Nanobody variants against a putative bacterial transcriptional regulator

The target is a putative transcriptional regulator from bacteria, or possibly one domain of it, and the binder is a 115-residue nanobody (VHH). All structures and binding outcomes here are computed predictions, with no measured affinities behind them.

Target sequence: MLDPQAFFEALADPIRRRILTMLLEHDELCVCDLHSALDAPQPKISRHLAVLRGAELVLARRDGVWMRYRLHPQLPAWALRILMHMKDGLGTETITPAPAPSVCAPCET

Starting nanobody: QVQLVESGGALVQPGGSLRLSCAASGFTISGAIPRWYRQAPGKEREWVAGMRELINRTSYEDSVKGRFTISRDDARNTVYLQMNSLKPEDTAVYYCNVDDYRNYWGQGTQVTVSS

Computed backbone of the complex, before any changes:
Amino acid sequence: MLDPQAFFEALADPIRRRILTMLLEHDELCVCDLHSALDAPQPKISRHLAVLRGAELVLARRDGVWMRYRLHPQLPAWALRILMHMKDGLGTETITPAPAPSVCAPCET
Amino acid sequence: QVQLVESGGALVQPGGSLRLSCAASGFTISGAIPRWYRQAPGKEREWVAGMRELINRTSYEDSVKGRFTISRDDARNTVYLQMNSLKPEDTAVYYCNVDDYRNYWGQGTQVTVSS
Repeated sequence: MLDPQAFFEALADPIRRRILTMLLEHDELCVCDLHSALDAPQPKISRHLAVLRGAELVLARRDGVWMRYRLHPQLPAWALRILMHMKDGLGTETITPAPAPSVCAPCET
Repeated sequence: QVQLVESGGALVQPGGSLRLSCAASGFTISGAIPRWYRQAPGKEREWVAGMRELINRTSYEDSVKGRFTISRDDARNTVYLQMNSLKPEDTAVYYCNVDDYRNYWGQGTQVTVSS
């Protein structure tokens, strides 16, 4: 069951909010997709993904040599609605849409 | 009265197909998040599939991806799970869940995949 405290703490960081916005817009992404779109180093993105995974906001799966991330499929409706409203509120910030599907470099866990 | 009723569970051979139905009454599934779960004997209930209309996305647990398809018919207020290429490890009680302002559960329908 999603812990509301961990959920709101995860939203307190601007990079984590942007990661979640991208995962609302794209079914799955890897670290290189996020690196390109957010202009942030891969190790920093990976640390934030670990926080989101620990809070049960995202789920990781292995795809060959890559790790892919998606919004946790069991997120309750209340949490998903908050994320959608957050995305609407962040819509004036510069978030470059991810390009068409591209080859990712292998992502470290 | 609010109710979710699953149907369609049966005994099938490996490689077979089944379609589960989950009829909702007393509330509408439009705008909510329908999901399927399953519970094999002696195991915890596990998520199988979900539809998140809010973000126009369907999702599947990895072991069923490509074999199972979740869908819905808003006019009939019903959620479906089409299960193809069934394997013995798919044997479980399948539960319908609809998440909205409240979390609704059905009583389950038994699926058994055996020679």

Numbering runs sequentially along each chain, with no antibody scheme. The starting design sits over the target's P73–P76 loop and the following helix, which carries A77, L80, R81 and M84. Nanobody framework residues Y37 and W47 lie against that loop, while CDR1 and CDR3 meet the start of the helix. CDR2 covers target L80 and M84 and reaches across to L23, L24 and D27. Every swap is in the nanobody, and each mutant is compared with the parent, the best design so far.

Mutant 1. D100K reverses the charge of a CDR3 aspartate that forms a salt bridge with target R81. Predicted affinity decreases. K100 hydrogen-bonds to R81 through its backbone, but the salt bridge is gone, and placing a positive charge near an arginine probably costs something in this parent.

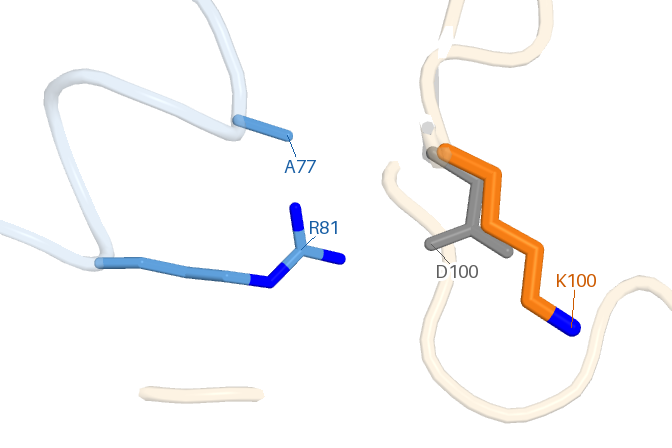
D100K beside target A77 and R81, with the old side chain gray, the new one orange and target residues blue. In every panel, a dashed line is a polar contact in that particular model; only those that persist from model to model count as bonds in the text.

Mutant 2. R35W/Y101E replaces a CDR1 arginine that hydrogen-bonds to the backbone of target L75, and a CDR3 tyrosine that grazes target R81. The mutant underperforms badly in silico and has no reliable binding pose. A rigid indole may be unable to reach the backbone as arginine does, though the effects of the two swaps cannot be separated.

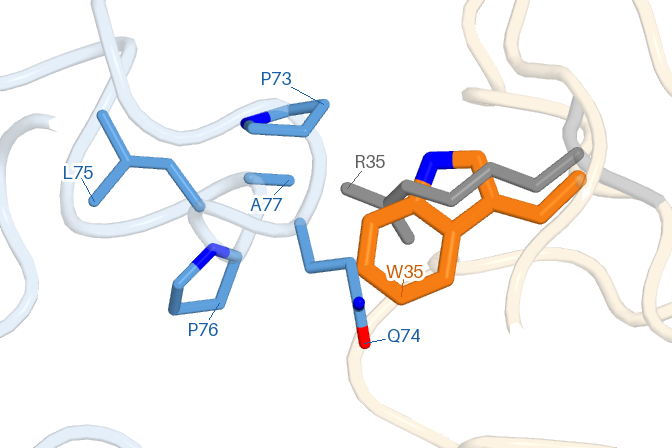
R35W with the target stretch from P73 to A77.

Mutant 3. R35M/Y101N changes the same pair, the arginine bonded to target L75 and the tyrosine at the edge of R81. Predicted affinity falls sharply, and again the placement is uncertain. Methionine is long and flexible but has no side-chain hydrogen-bond donor, a plausible weakness here, although N101 may contribute.

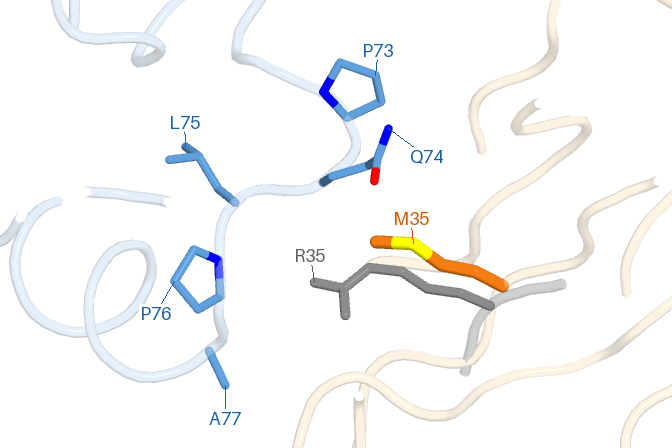
R35M near target Q74, L75 and P76.

Mutant 4. L54M/S59P alters two CDR2 residues: a leucine resting on target L80 and a serine that only brushes target P73. It outperforms the parent in silico and is carried forward. M54 touches R81 as well as L80, and P59 settles against P73. Both add nonpolar contact, and proline may also stiffen the backbone, but this comparison cannot divide the credit.

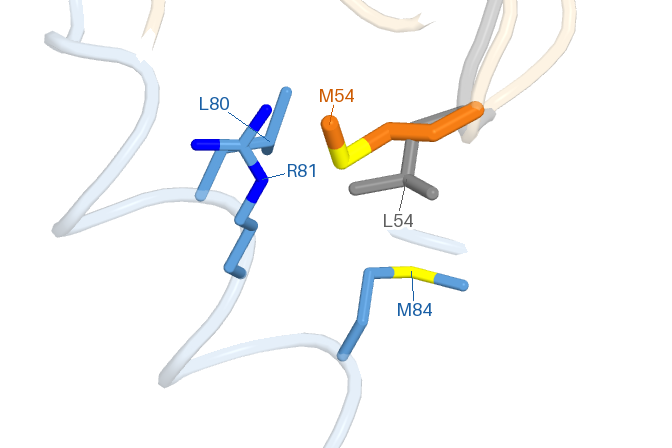
L54M alongside target L80, R81 and M84.

Mutant 5. R35M/R57F removes two arginines. R35 bonds to the target's L75 backbone, while R57 in CDR2 bonds to the backbones of target L23 and L24, leans on L24 and D27, and pairs with D27's charge. Predicted affinity decreases steeply. M35 now lies against target Q74, F57 against H26 and D27, and nanobody I55 reaches L24. These contacts apparently do not make up for the lost polar bonds.

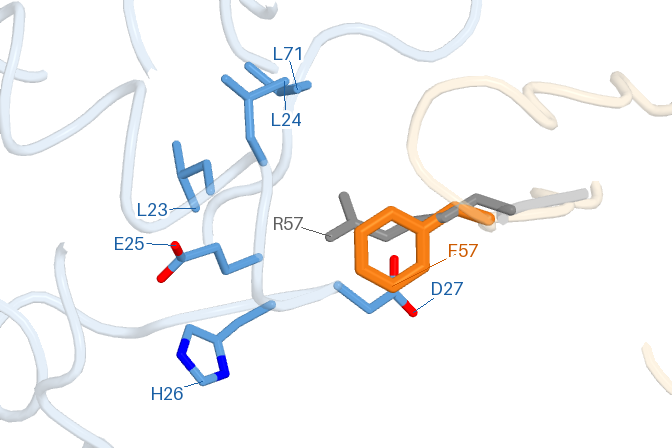
R57F among target L23, L24, H26 and D27.

Mutant 6. I55Y/P59T changes the CDR2 isoleucine covering target L80 and M84, and the proline on target P73. The mutant underperforms in silico. Y55 keeps only M84, and T59 merely skims D27, R70 and P73. Nanobody R52, M54 and R57 lose their links to target H72, L80 and L23, respectively. R35 gains contact with target P73 and Q74, while framework K65 nears the like-charged target R61. CDR2 seems to sit less snugly, through either swap or both.

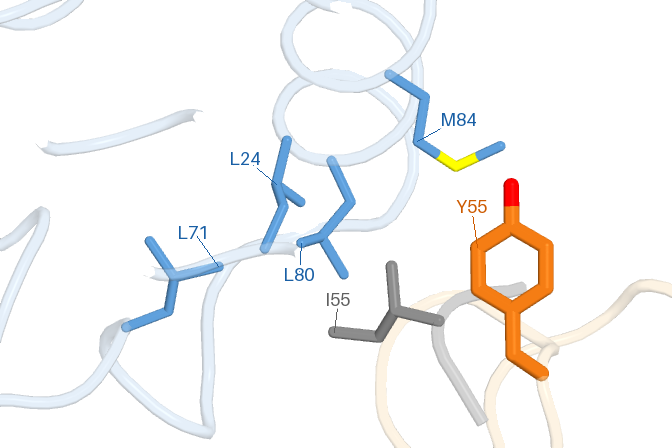
I55Y with target L24, L71, L80 and M84.

Mutant 7. I33W enlarges the CDR1 residue that rests on target A77. Predicted affinity drops a long way, and no convincing pose remains. With only one swap involved, the likely reading is that tryptophan is too bulky for the space at the start of the target helix.

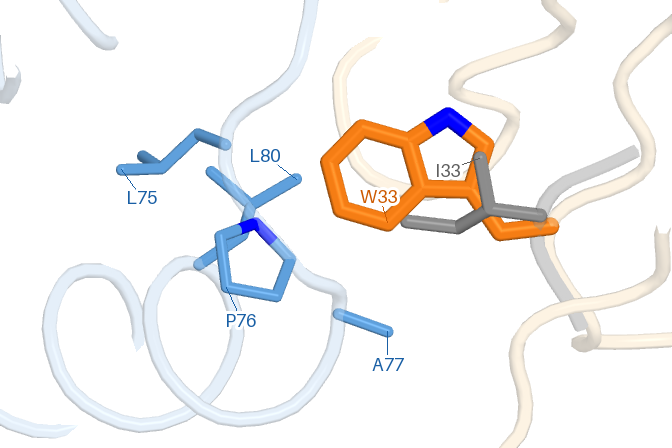
I33W next to target P76, A77 and L80.

Mutant 8. I33V/D99E shortens that isoleucine and lengthens a CDR3 aspartate that touches target A77 and hydrogen-bonds to its backbone. In silico, the mutant underperforms by a wide margin. Yet V33 still touches A77, and E99 keeps the hydrogen bond while contacting both P76 and A77. The contacts do not explain the loss.

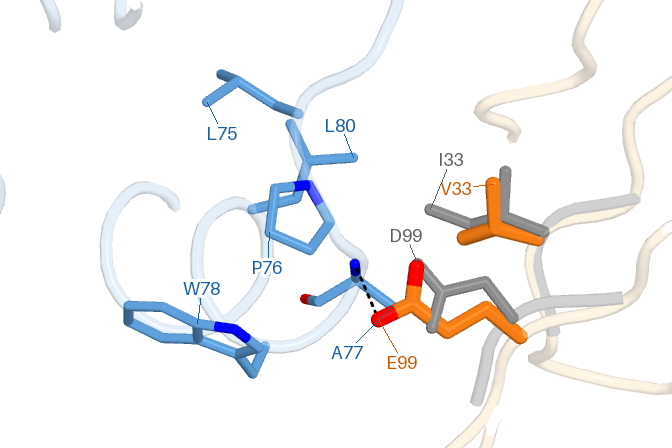
D99E and I33V around target P76, A77 and W78.

Mutant 9. R57V changes only the arginine that engages target L23, L24 and D27. Predicted affinity decreases. V57 touches just E25, with neither the backbone bonds nor the salt bridge. Nanobody R35 picks up target Q74, I55 picks up L24, and the Y60 backbone bonds to R70. Those gains evidently fall short, suggesting that arginine's reach and hydrogen-bond donors matter here.

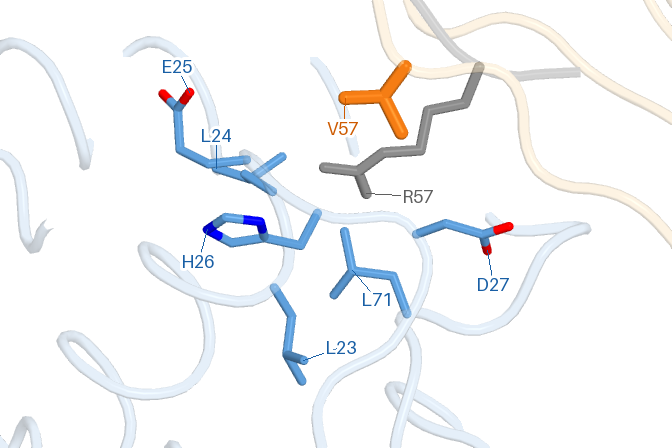
R57V facing the target segment from L23 to D27.

Mutant 10. R57K/D99E makes two charge-preserving swaps, at the arginine on target L23, L24 and D27 and the aspartate on target A77. The result is a large decrease in predicted affinity. K57 retains L24 contact and the D27 salt bridge, but its backbone partner is now H26. E99 still bonds to A77, while nanobody G31 loses a backbone hydrogen bond to target R81. D99E is shared with mutant 8, so its extra length is suspect, though neither mutant isolates it.

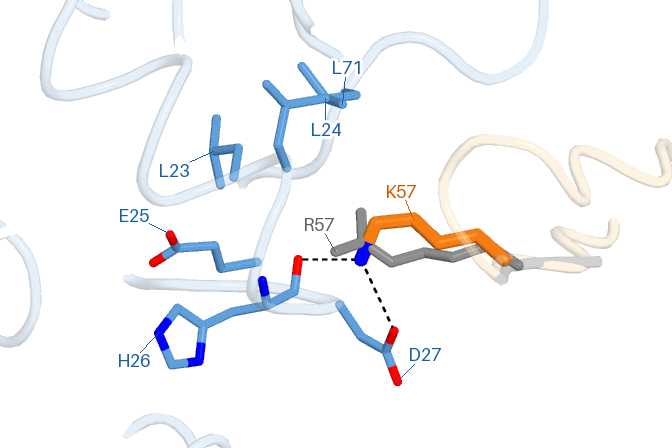
R57K with target L23, L24, H26 and D27.

Mutant 11. D99S/D100W replaces the neighboring CDR3 aspartates, one bonded to the backbone of target A77 and the other paired with R81. It underperforms the parent severely in silico, with no trustworthy pose. Serine may be too short to keep the A77 bond, and tryptophan adds bulk while giving up the salt bridge. Either could be responsible.

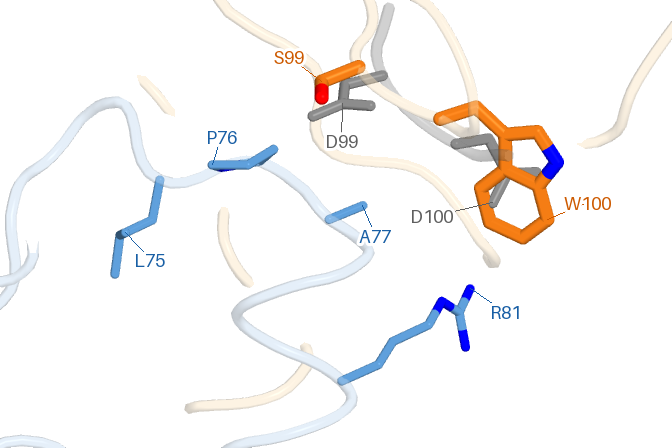
D99S and D100W near target A77 and R81.

Mutant 12. M54Y/Y101P changes the methionine lying across target L80 and R81, and the tyrosine that grazes R81. Predicted affinity decreases greatly, and the complex has no well-defined arrangement. An aromatic ring might fit the helix surface poorly, or proline might distort CDR3, but there are no dependable contacts to judge by.

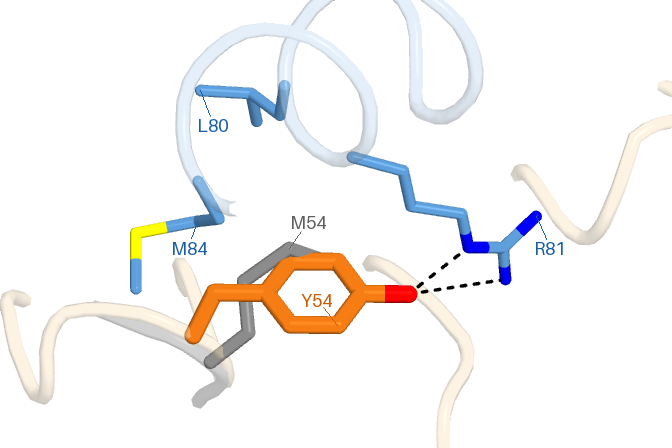
M54Y by target L80, R81 and M84.

Mutant 13. D99S/Y101K replaces the aspartate bonded to target A77 and the tyrosine lightly touching R81. This mutant falls far below the parent in silico and cannot be placed with confidence. D99S also appears in mutant 11, which hints that the aspartate helps anchor the nanobody, though it has a companion swap both times.

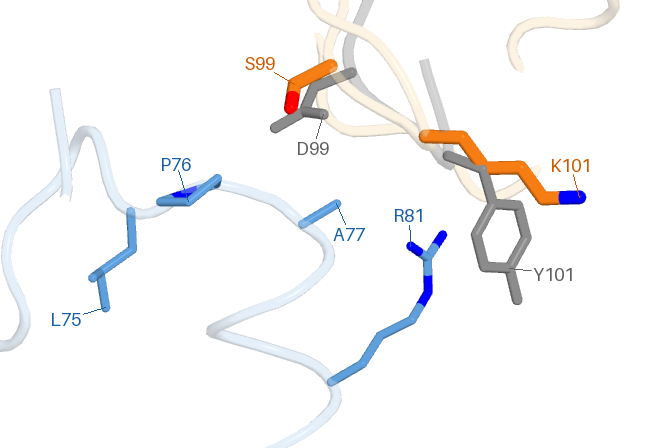
D99S and Y101K with target P76, A77 and R81.

Mutant 14. Y101R changes that tyrosine alone, a residue with only marginal contact to target R81. Predicted affinity increases, and this mutant becomes the parent. R101 makes no persistent target contact, so the contacts offer no explanation. Tyrosine is evidently dispensable, which shifts some suspicion onto the companion swaps in mutants 2, 3, 12 and 13 without clearing their own residues at 101.

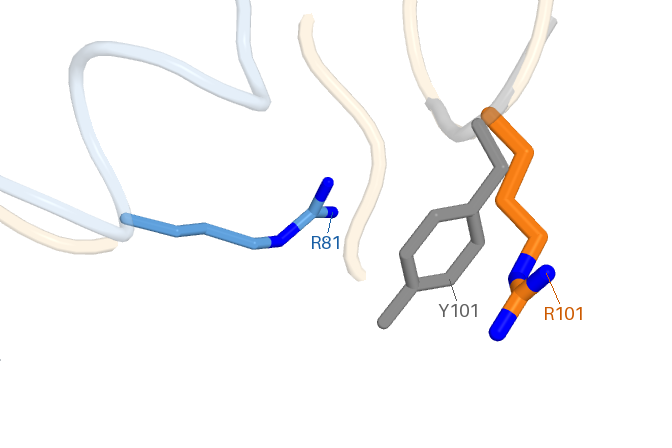
Y101R shown with target R81.

Mutant 15. M54L restores the starting leucine in place of the methionine on target L80 and R81. The reversion underperforms in silico. L54 touches L80, R81 and also M84, so a wider set of contacts is not necessarily better. The comparison isolates a preference for methionine in this parent, perhaps because its unbranched chain adapts better to the helix.

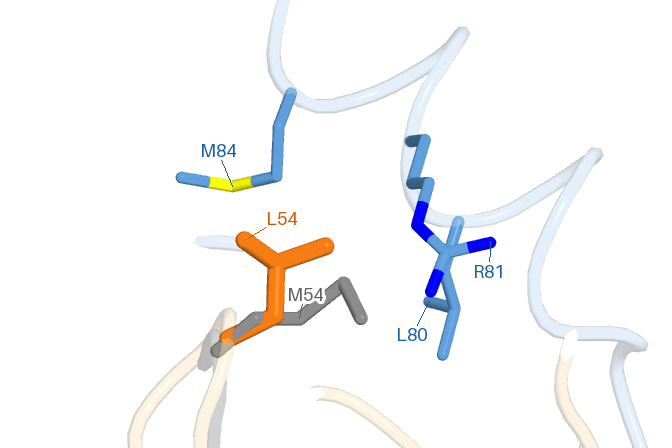
M54L against target L80, R81 and M84.

Mutant 16. R52L/D100K replaces a CDR2 arginine that bonds to the backbone of target H72 and touches P73 and L80, along with the aspartate paired with target R81. The mutant outperforms the parent in silico, and both swaps are kept. L52 contacts only L80, K100 just brushes A77 and R81, and nanobody G31 loses its bond to R81. Meanwhile, R35 gains a hydrogen bond to the target's P73 backbone and contact with Q74. Leucine may suit the nonpolar L80 surface and let R35 settle closer. D100K alone was unfavorable in mutant 1, which points toward R52L, but the parent differs and R52L is untested alone.

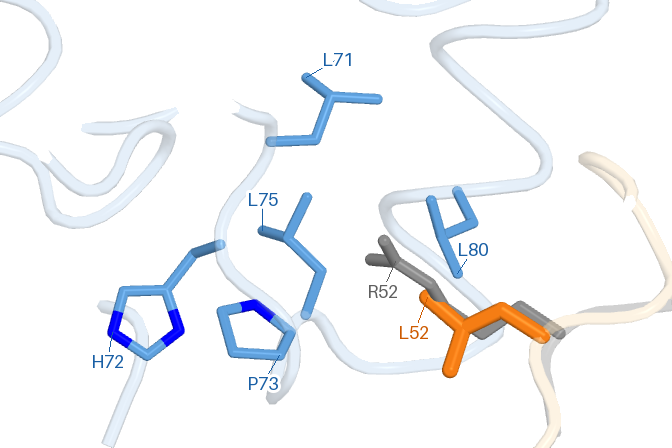
R52L with target H72, P73, L75 and L80.

Mutant 17. R57Y/D99I replaces the arginine that bonds to the backbones of target L23 and L24 and touches D27, and the aspartate bonded to the A77 backbone. Predicted affinity decreases drastically, leaving no credible pose. Isoleucine's side chain cannot hydrogen-bond, and tyrosine is unlikely to reproduce arginine's bonds, so both anchors may be lost.

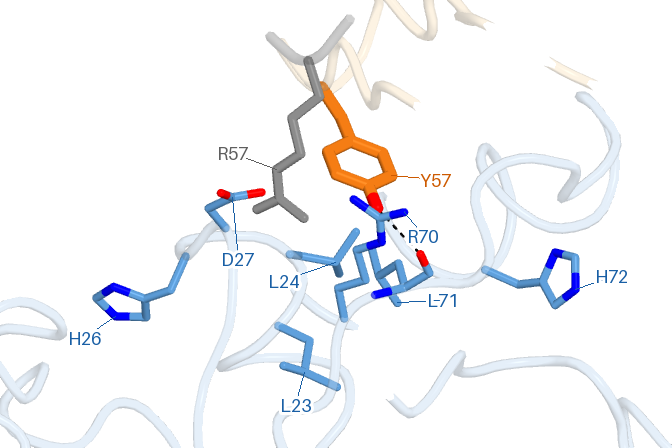
R57Y near target L23, L24, H26 and D27.

The best design overall is mutant 16, which carries R52L/L54M/S59P/D100K/Y101R relative to the start. It far outperforms the starting nanobody in silico, and its interface is predicted with confidence.

Final nanobody: QVQLVESGGALVQPGGSLRLSCAASGFTISGAIPRWYRQAPGKEREWVAGMLEMINRTPYEDSVKGRFTISRDDARNTVYLQMNSLKPEDTAVYYCNVDKRRNYWGQGTQVTVSS

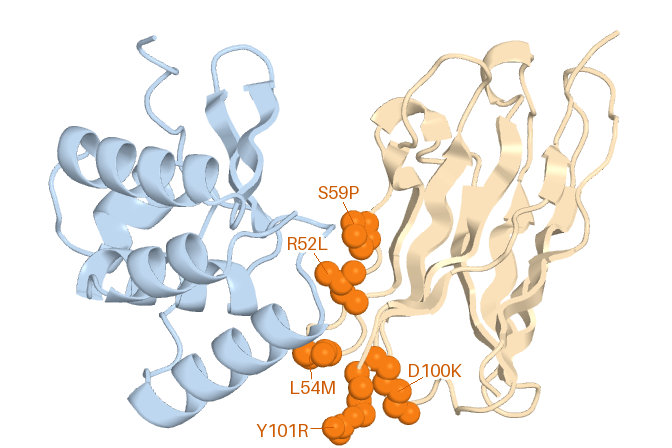
The whole final complex, with the target pale blue, the nanobody pale orange and side chains that differ from the start as orange spheres.

Against this target, the predictions favor a nonpolar patch held between polar anchors. Nanobody L52, M54 and I55 cover target L80, with the latter two extending to M84, and methionine is preferred over leucine at 54. A moderately sized I33 fits against target A77. Nanobody W47 and P59 meet target P73, while Y37 hydrogen-bonds to Q74, although the framework contacts were never varied.

The anchors bond to the target's backbone: nanobody R35 to P73 and L75, R57 to L23 and L24, and D99 to A77. Every mutant altering one of them has lower predicted affinity, even with charge preserved, though only position 57 was changed alone. Salt bridges appear less essential, since the best design does without the one to target R81. Position 101 favors arginine over tyrosine for reasons the contacts do not show, and nanobody K65 still lies near the like-charged target R70, an untested feature.

The predictions therefore favor keeping arginine at 35 and 57, aspartate at 99, and aliphatic side chains or methionine over the helix. They argue against tryptophan at 33 and, less firmly, against tyrosine at 54 or 55.